# Substitutions in a minibinder against a Roadblock/LAMTOR2 domain

The target is a bacterial Roadblock/LAMTOR2 domain-containing protein.

Target sequence: MAKLDQLIREIQTELGADFLYMEVVGSDGLSIAGANLTSLDVAAVAARLTMVVKLAGKVADKLNLGEVEENLITVDKGYSLMHELGDGSYFVVLGLARDAALGVARMLMKDYSEQLWDAIPR

Starting binder sequence: SRVRFEIEFVKDDDDSKITLRLSNDDDDDIKVIEANVRPDNPYDIVDAIIKVLKKIIFDDDDFIQ

All structures and binding outcomes here are model predictions, and experiments might show something different.

## Round 1

What happens when the binder takes Phe9 to Ser in its first strand and Ile30 to Val in its third?

The variant scores below the start, which remains the working design. Ser9 keeps the backbone hydrogen bond to target Thr74, but the shorter Val30 no longer reaches target Leu65. Losing either that contact or the aromatic ring could be responsible.

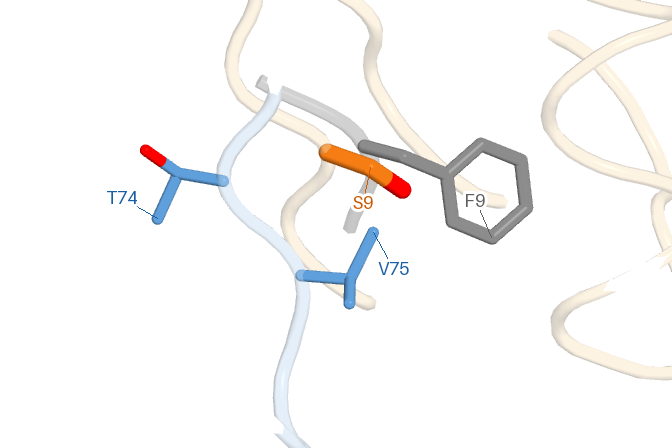
Phe9 to Ser near target Thr74 and Val75, with the old side chain gray, the new one orange and target residues blue. These views use one predicted model apiece and draw its polar contacts as dashes; the text goes by what most predictions agree on, which may be fewer bonds.

## Round 2

How does the binder fare with Arg2 to Lys in its opening loop and Leu22 to Val in its second strand?

It scores far above the start and becomes the working design. Lys2 still lies against target Glu69, though without arginine's salt bridge, and Val22 still meets target Leu65. Binder Phe5 and Lys31 gain contacts with target Ala60 and Leu65 respectively, while binder Val3 loses some. These mixed changes do not explain so large a gain.

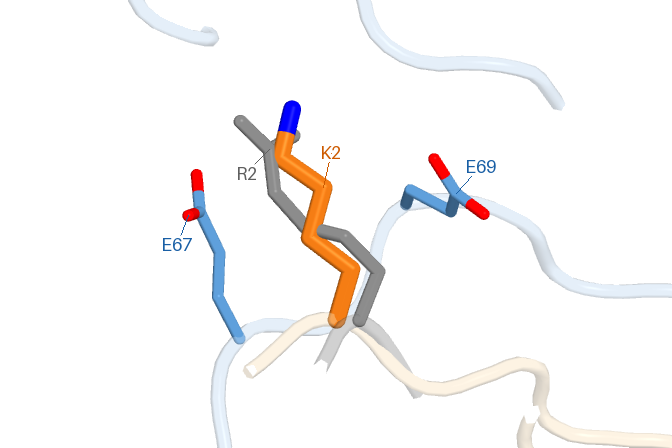
Arg2 to Lys beside target Glu67 and Glu69.

## Round 3

What comes of Phe58 to Arg at the end of the binder's helix, with Asp59 to Asn in the following loop?

The pair scores about level with the working design and is not kept. Arg58 gives up a faint contact with target Lys62. Asn59 gains a hydrogen bond to that lysine while binder Ile56 loses one, so the changes may cancel.

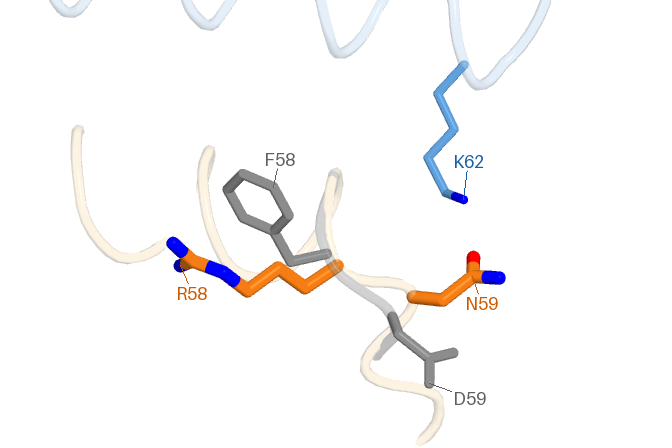
Phe58 to Arg and Asp59 to Asn, with target Lys62.

## Round 4

Where do two helix substitutions, Val46 to Leu and Ile56 to Leu, leave the binder?

It scores above the working design, and both are carried forward. Leu46 retains target Arg48 and Leu49 and also reaches Val45, while Leu56 preserves the contacts with target Val59 and Lys62. The longer side chain at 46 plausibly covers more hydrophobic surface, although neither substitution is tested alone.

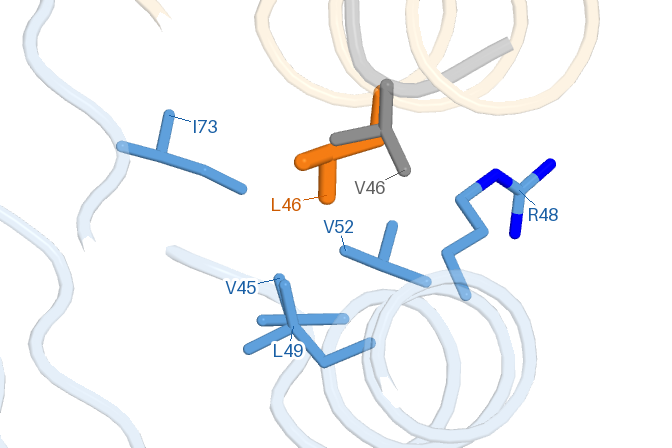
Val46 to Leu among target Val45, Arg48, Leu49, Val52 and Ile73.

## Round 5

What is the effect of Ile7 to Val in the binder's first strand and Asp25 to Leu in a loop?

The result scores below the working design and is dropped. Val7 maintains backbone pairing with target Leu72 and Thr74 but, one carbon smaller, loses Ile73. Leu25 only grazes target Glu69, probably too little to repay the lost hydrophobic contact.

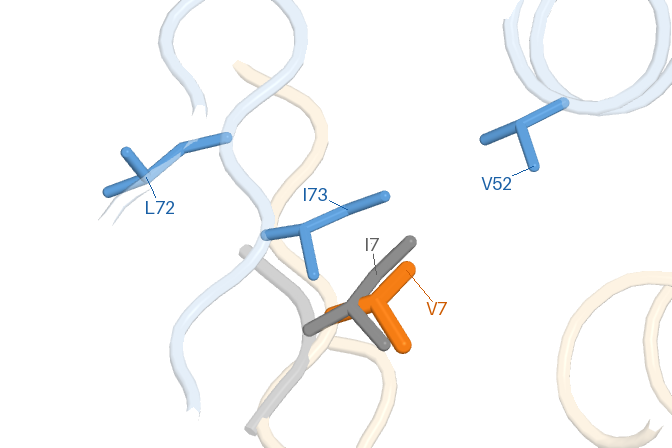
Ile7 to Val near target Val52, Leu72 and Ile73.

## Round 6

How does the binder respond to Val22 to Glu in the second strand and Lys54 to Leu in the helix?

It scores below the working design, which stays. Leu54 meets target Leu55 just as lysine does. Glu22 presses closer to target Leu65, while binder Ile30 loses its hold there. A carboxylate beside a hydrophobic side chain may be costly because it must shed water.

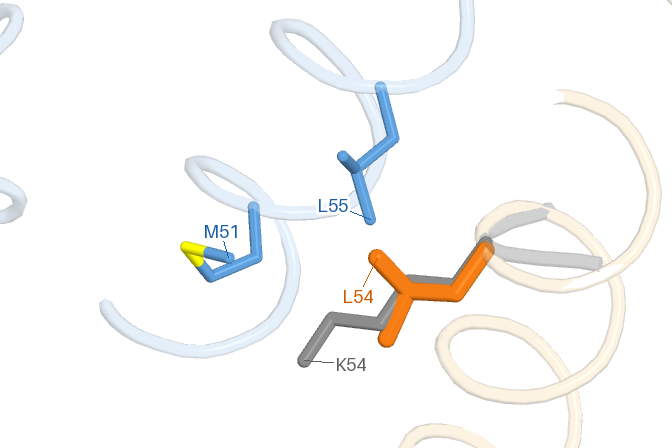
Lys54 to Leu beside target Met51 and Leu55.

## Round 7

What follows from Phe9 to Tyr in the binder's first strand and Lys54 to Gln in its helix?

This variant scores roughly even with the working design and is set aside. The backbone bond to target Thr74 and the contact with target Leu55 both survive. Tyrosine preserves the six-membered ring, and glutamine's methylene groups can presumably stand in for lysine's.

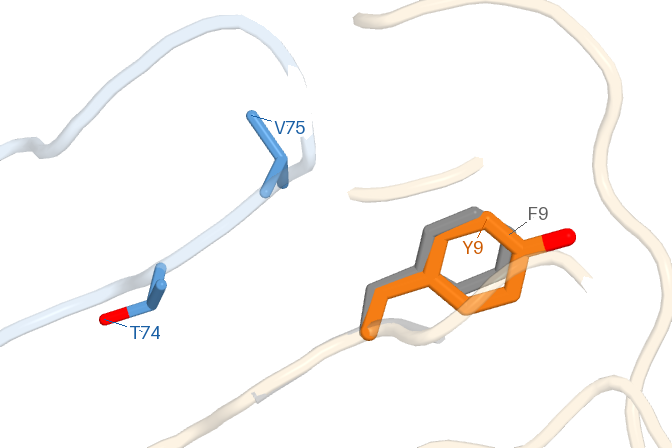
Phe9 to Tyr next to target Thr74 and Val75.

## Round 8

What do Tyr43 to Arg and Asp47 to Ser, both early in the binder's helix, do to the design?

Together they score below the working design, and neither is kept. Tyr43 nestles among target Asp41, Ala44, Val45 and Arg48 and hydrogen-bonds to the Asp41 backbone, whereas Arg43 finds no lasting partner. Ser47 reduces a salt bridge with target Arg48 to a hydrogen bond. Adding positive charge and removing negative charge near that arginine is likely unfavorable.

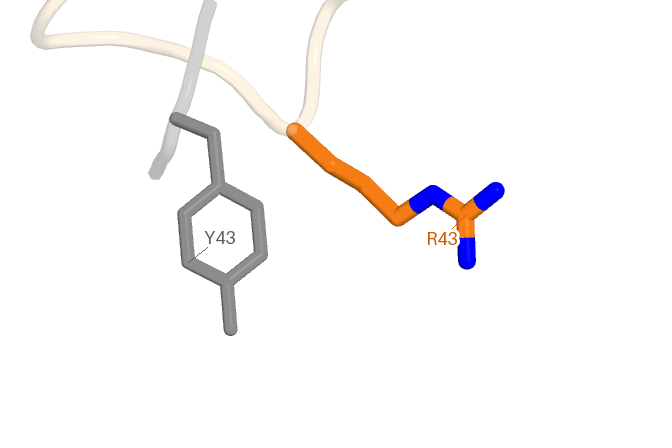
Tyr43 to Arg, with the old binder superimposed on the new pose.

## Round 9

How does the binder do with Phe9 to His in the first strand and Phe58 to Tyr at the helix end?

It scores below the working design and is discarded. The contacts offer no explanation, since the backbone bond to target Thr74 and the light touch on target Lys62 persist. Position 58 appears to tolerate arginine in round 3, so suspicion falls on the smaller, more polar ring of His9.

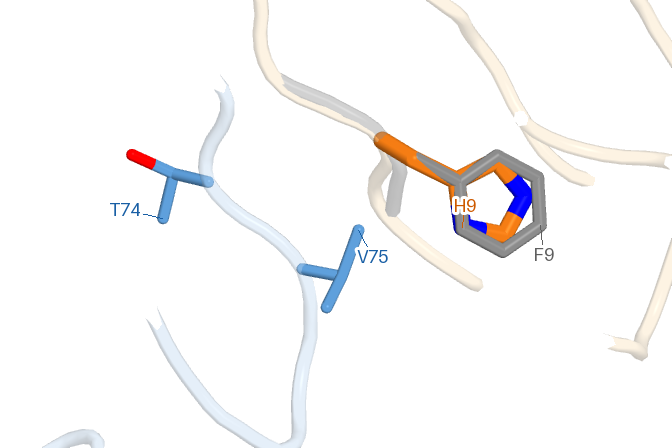
Phe9 to His alongside target Thr74 and Val75.

## Round 10

What results from Lys54 to Glu in the binder's helix and Asp59 to Glu in the loop beyond?

The variant scores on a par with the working design, which is retained. Glu54 still rests on target Leu55, and Glu59 makes a backbone hydrogen bond to target Lys62. The sign of the charge at 54 seems to matter little.

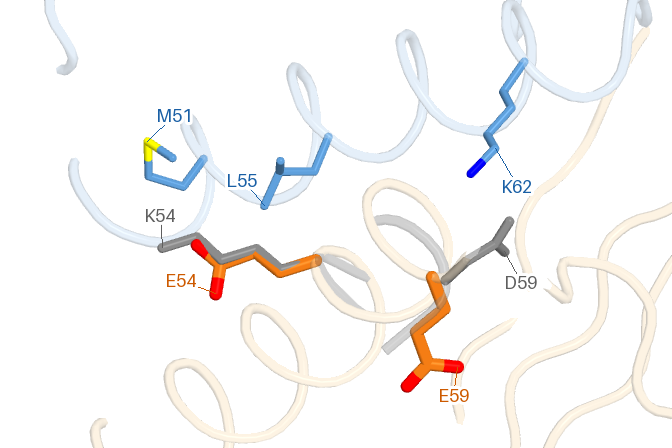
Lys54 to Glu and Asp59 to Glu, with target Met51, Leu55 and Lys62.

## Round 11

What if the binder carries Phe5 to Trp in its first strand and Ile57 to Trp in its helix?

It scores far below the working design and is dropped. Trp5 keeps phenylalanine's partners and even adds a hydrogen bond to the backbone of target Ala56. Trp57 trades target Leu55 for more contact with Lys62, and binder Ile50 also loses target Leu55. The bulky rings may keep the binder's helix from seating closely.

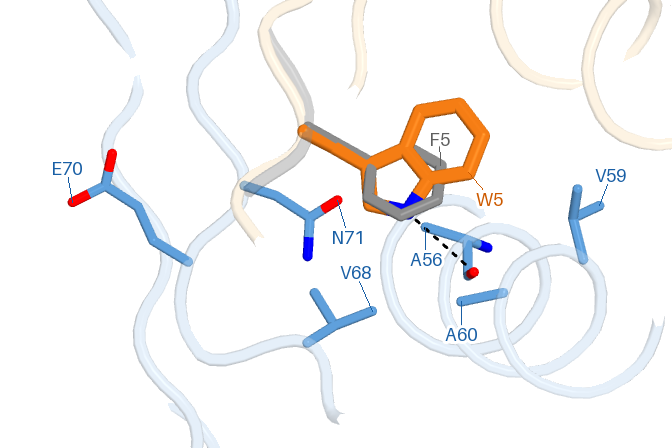
Phe5 to Trp among target Ala56, Val59, Val68 and Asn71.

## Round 12

How do Tyr43 to Phe and Leu56 to Val, near opposite ends of the binder's helix, turn out?

The combination scores below the working design and is not adopted. Without the hydroxyl, Phe43 loses the hydrogen bond to target Asp41, and its other contacts go too, suggesting that this bond positions the ring. Val56 still touches target Val59 but loses the backbone bond to Lys62, so either substitution may contribute.

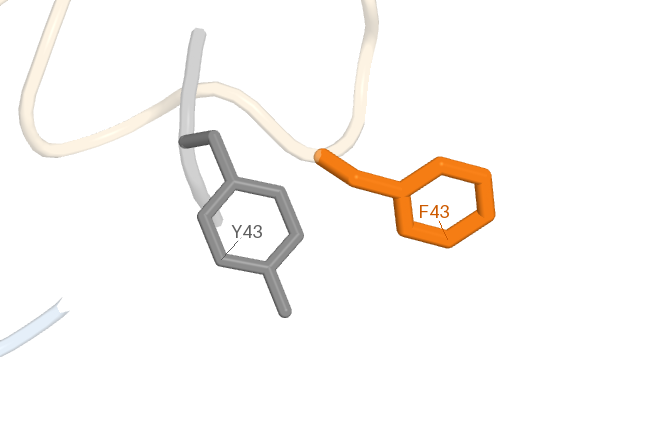
Tyr43 to Phe, with the old binder overlaid on the new pose.

## Round 13

What happens when Ile7 to Val in the binder's first strand is paired with Asp47 to Glu in the helix?

This pairing scores far below the working design, which stands. Val7 again loses target Ile73. Glu47 keeps the salt bridge to target Arg48 but no longer lies snugly against it, and binder Tyr43 loses part of its grip. The longer acid may disturb that cluster, which could explain a steeper fall than in round 5.

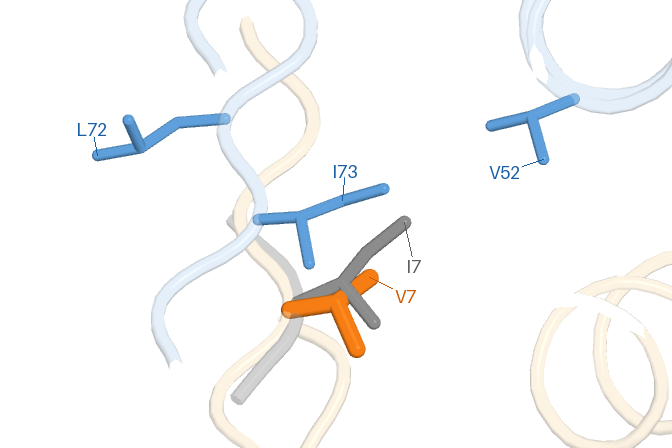
Ile7 to Val, shown with target Val52, Leu72 and Ile73.

## Round 14

What do the neighboring substitutions Arg4 to Phe and Phe5 to Arg do in the binder's first strand?

They score far below the working design and are discarded. Phe4 cannot form the salt bridge to target Glu69. Arg5 leaves the hydrophobic site at target Ala56, Val59 and Val68 for Leu65 and Gly66, losing its strand pairing. Binder Phe9 now bonds to target Leu72, suggesting that the strand slips out of register to avoid burying a charge.

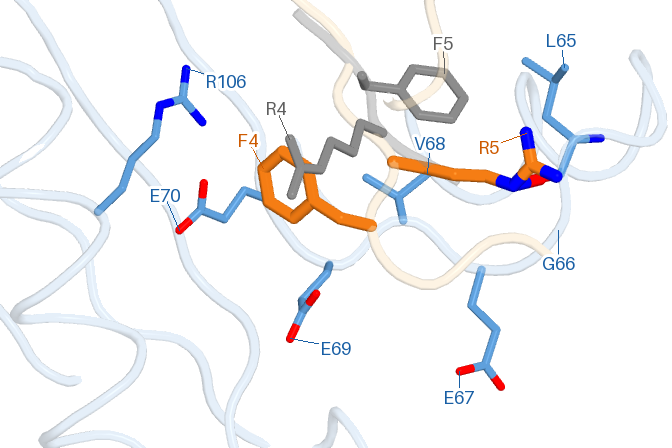
Arg4 to Phe and Phe5 to Arg near target Leu65 through Glu70 and Arg106, with the old binder overlaid on the new pose.

## Round 15

Where does the binder land with Lys2 to Leu in the opening loop and Leu53 to Val in the helix?

It scores below the working design, so neither substitution stays. Leu2 remains against target Glu69, though binder Arg4 loses its salt bridge there. Val53 holds target Leu55 but falls short of Val52. Valine's shorter reach and weaker preference for helices may both count against it.

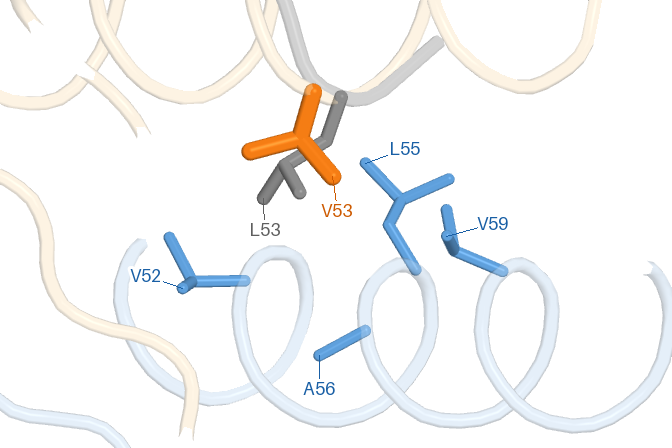
Leu53 to Val facing target Val52, Leu55, Ala56 and Val59.

## Round 16

What is the outcome of Phe5 to Pro in the binder's first strand and Ile50 to Leu in its helix?

The variant scores far below the working design and is set aside. Pro5 loses target Ala56 and Val59 along with the backbone bond to Glu70, as expected of a small residue with no amide hydrogen. Leu50 exchanges target Leu55 for Val52. Proline is the likelier cause, since it disrupts both packing and strand pairing.

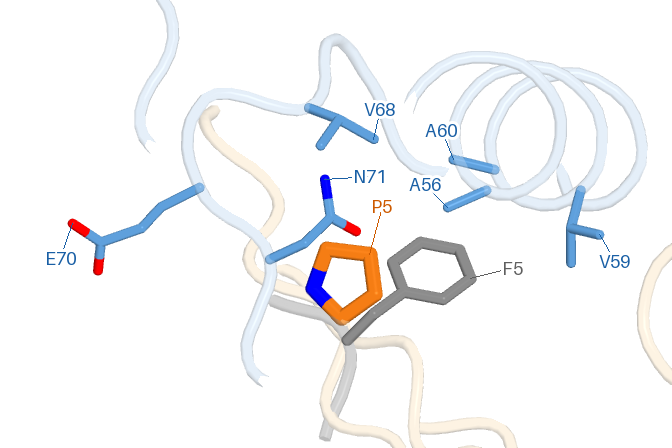
Phe5 to Pro near target Ala56, Val59, Val68, Glu70 and Asn71.

## What the predictions favor

The best design is the one from round 4, which scores far above the start and has a confidently predicted interface. It carries Arg2 to Lys, Leu22 to Val, Val46 to Leu and Ile56 to Leu.

Final binder sequence: SKVRFEIEFVKDDDDSKITLRVSNDDDDDIKVIEANVRPDNPYDILDAIIKVLKKLIFDDDDFIQ

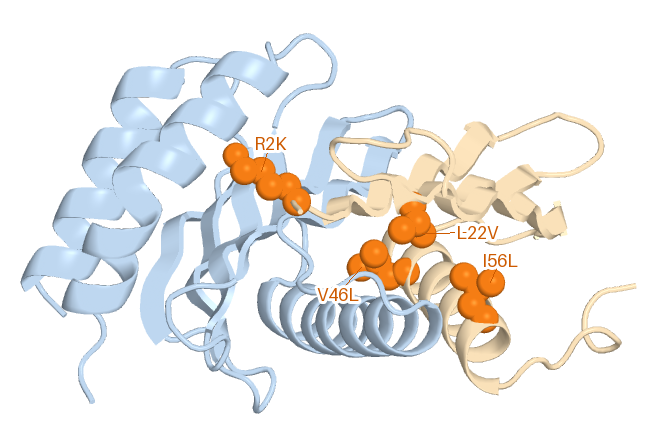
The final complex, with the target pale blue, the binder pale orange and side chains that differ from the start as orange spheres.

The predictions favor a binder strand, residues 3 to 9, whose backbone pairs with target Glu69 to Thr74. Binder Phe5 fills the hydrophobic site at target Ala56, Val59 and Val68, Ile7 reaches target Ile73, and Arg4 pairs with target Glu69. Binder position 9 does best with Phe or Tyr. Nearby, target Leu65 appears to prefer nonpolar neighbors at binder positions 22 and 30.

Along the binder's helix, the favored face is aliphatic: Leu46, Ile50, Leu53, Leu56 and Ile57 cover the target helix from Val45 to Val59. Binder Tyr43 and Asp47 anchor one end through polar contacts with target Asp41 and Arg48. Binder positions 54, 58 and 59 look more permissive.

Because the substitutions come in pairs, individual preferences remain inferences. With that caution, the predictions argue against charge, proline or extra bulk at binder position 5, shorter side chains at 7, 30, 53 and 56, an acid at 22, and even conservative replacements for Tyr43 and Asp47.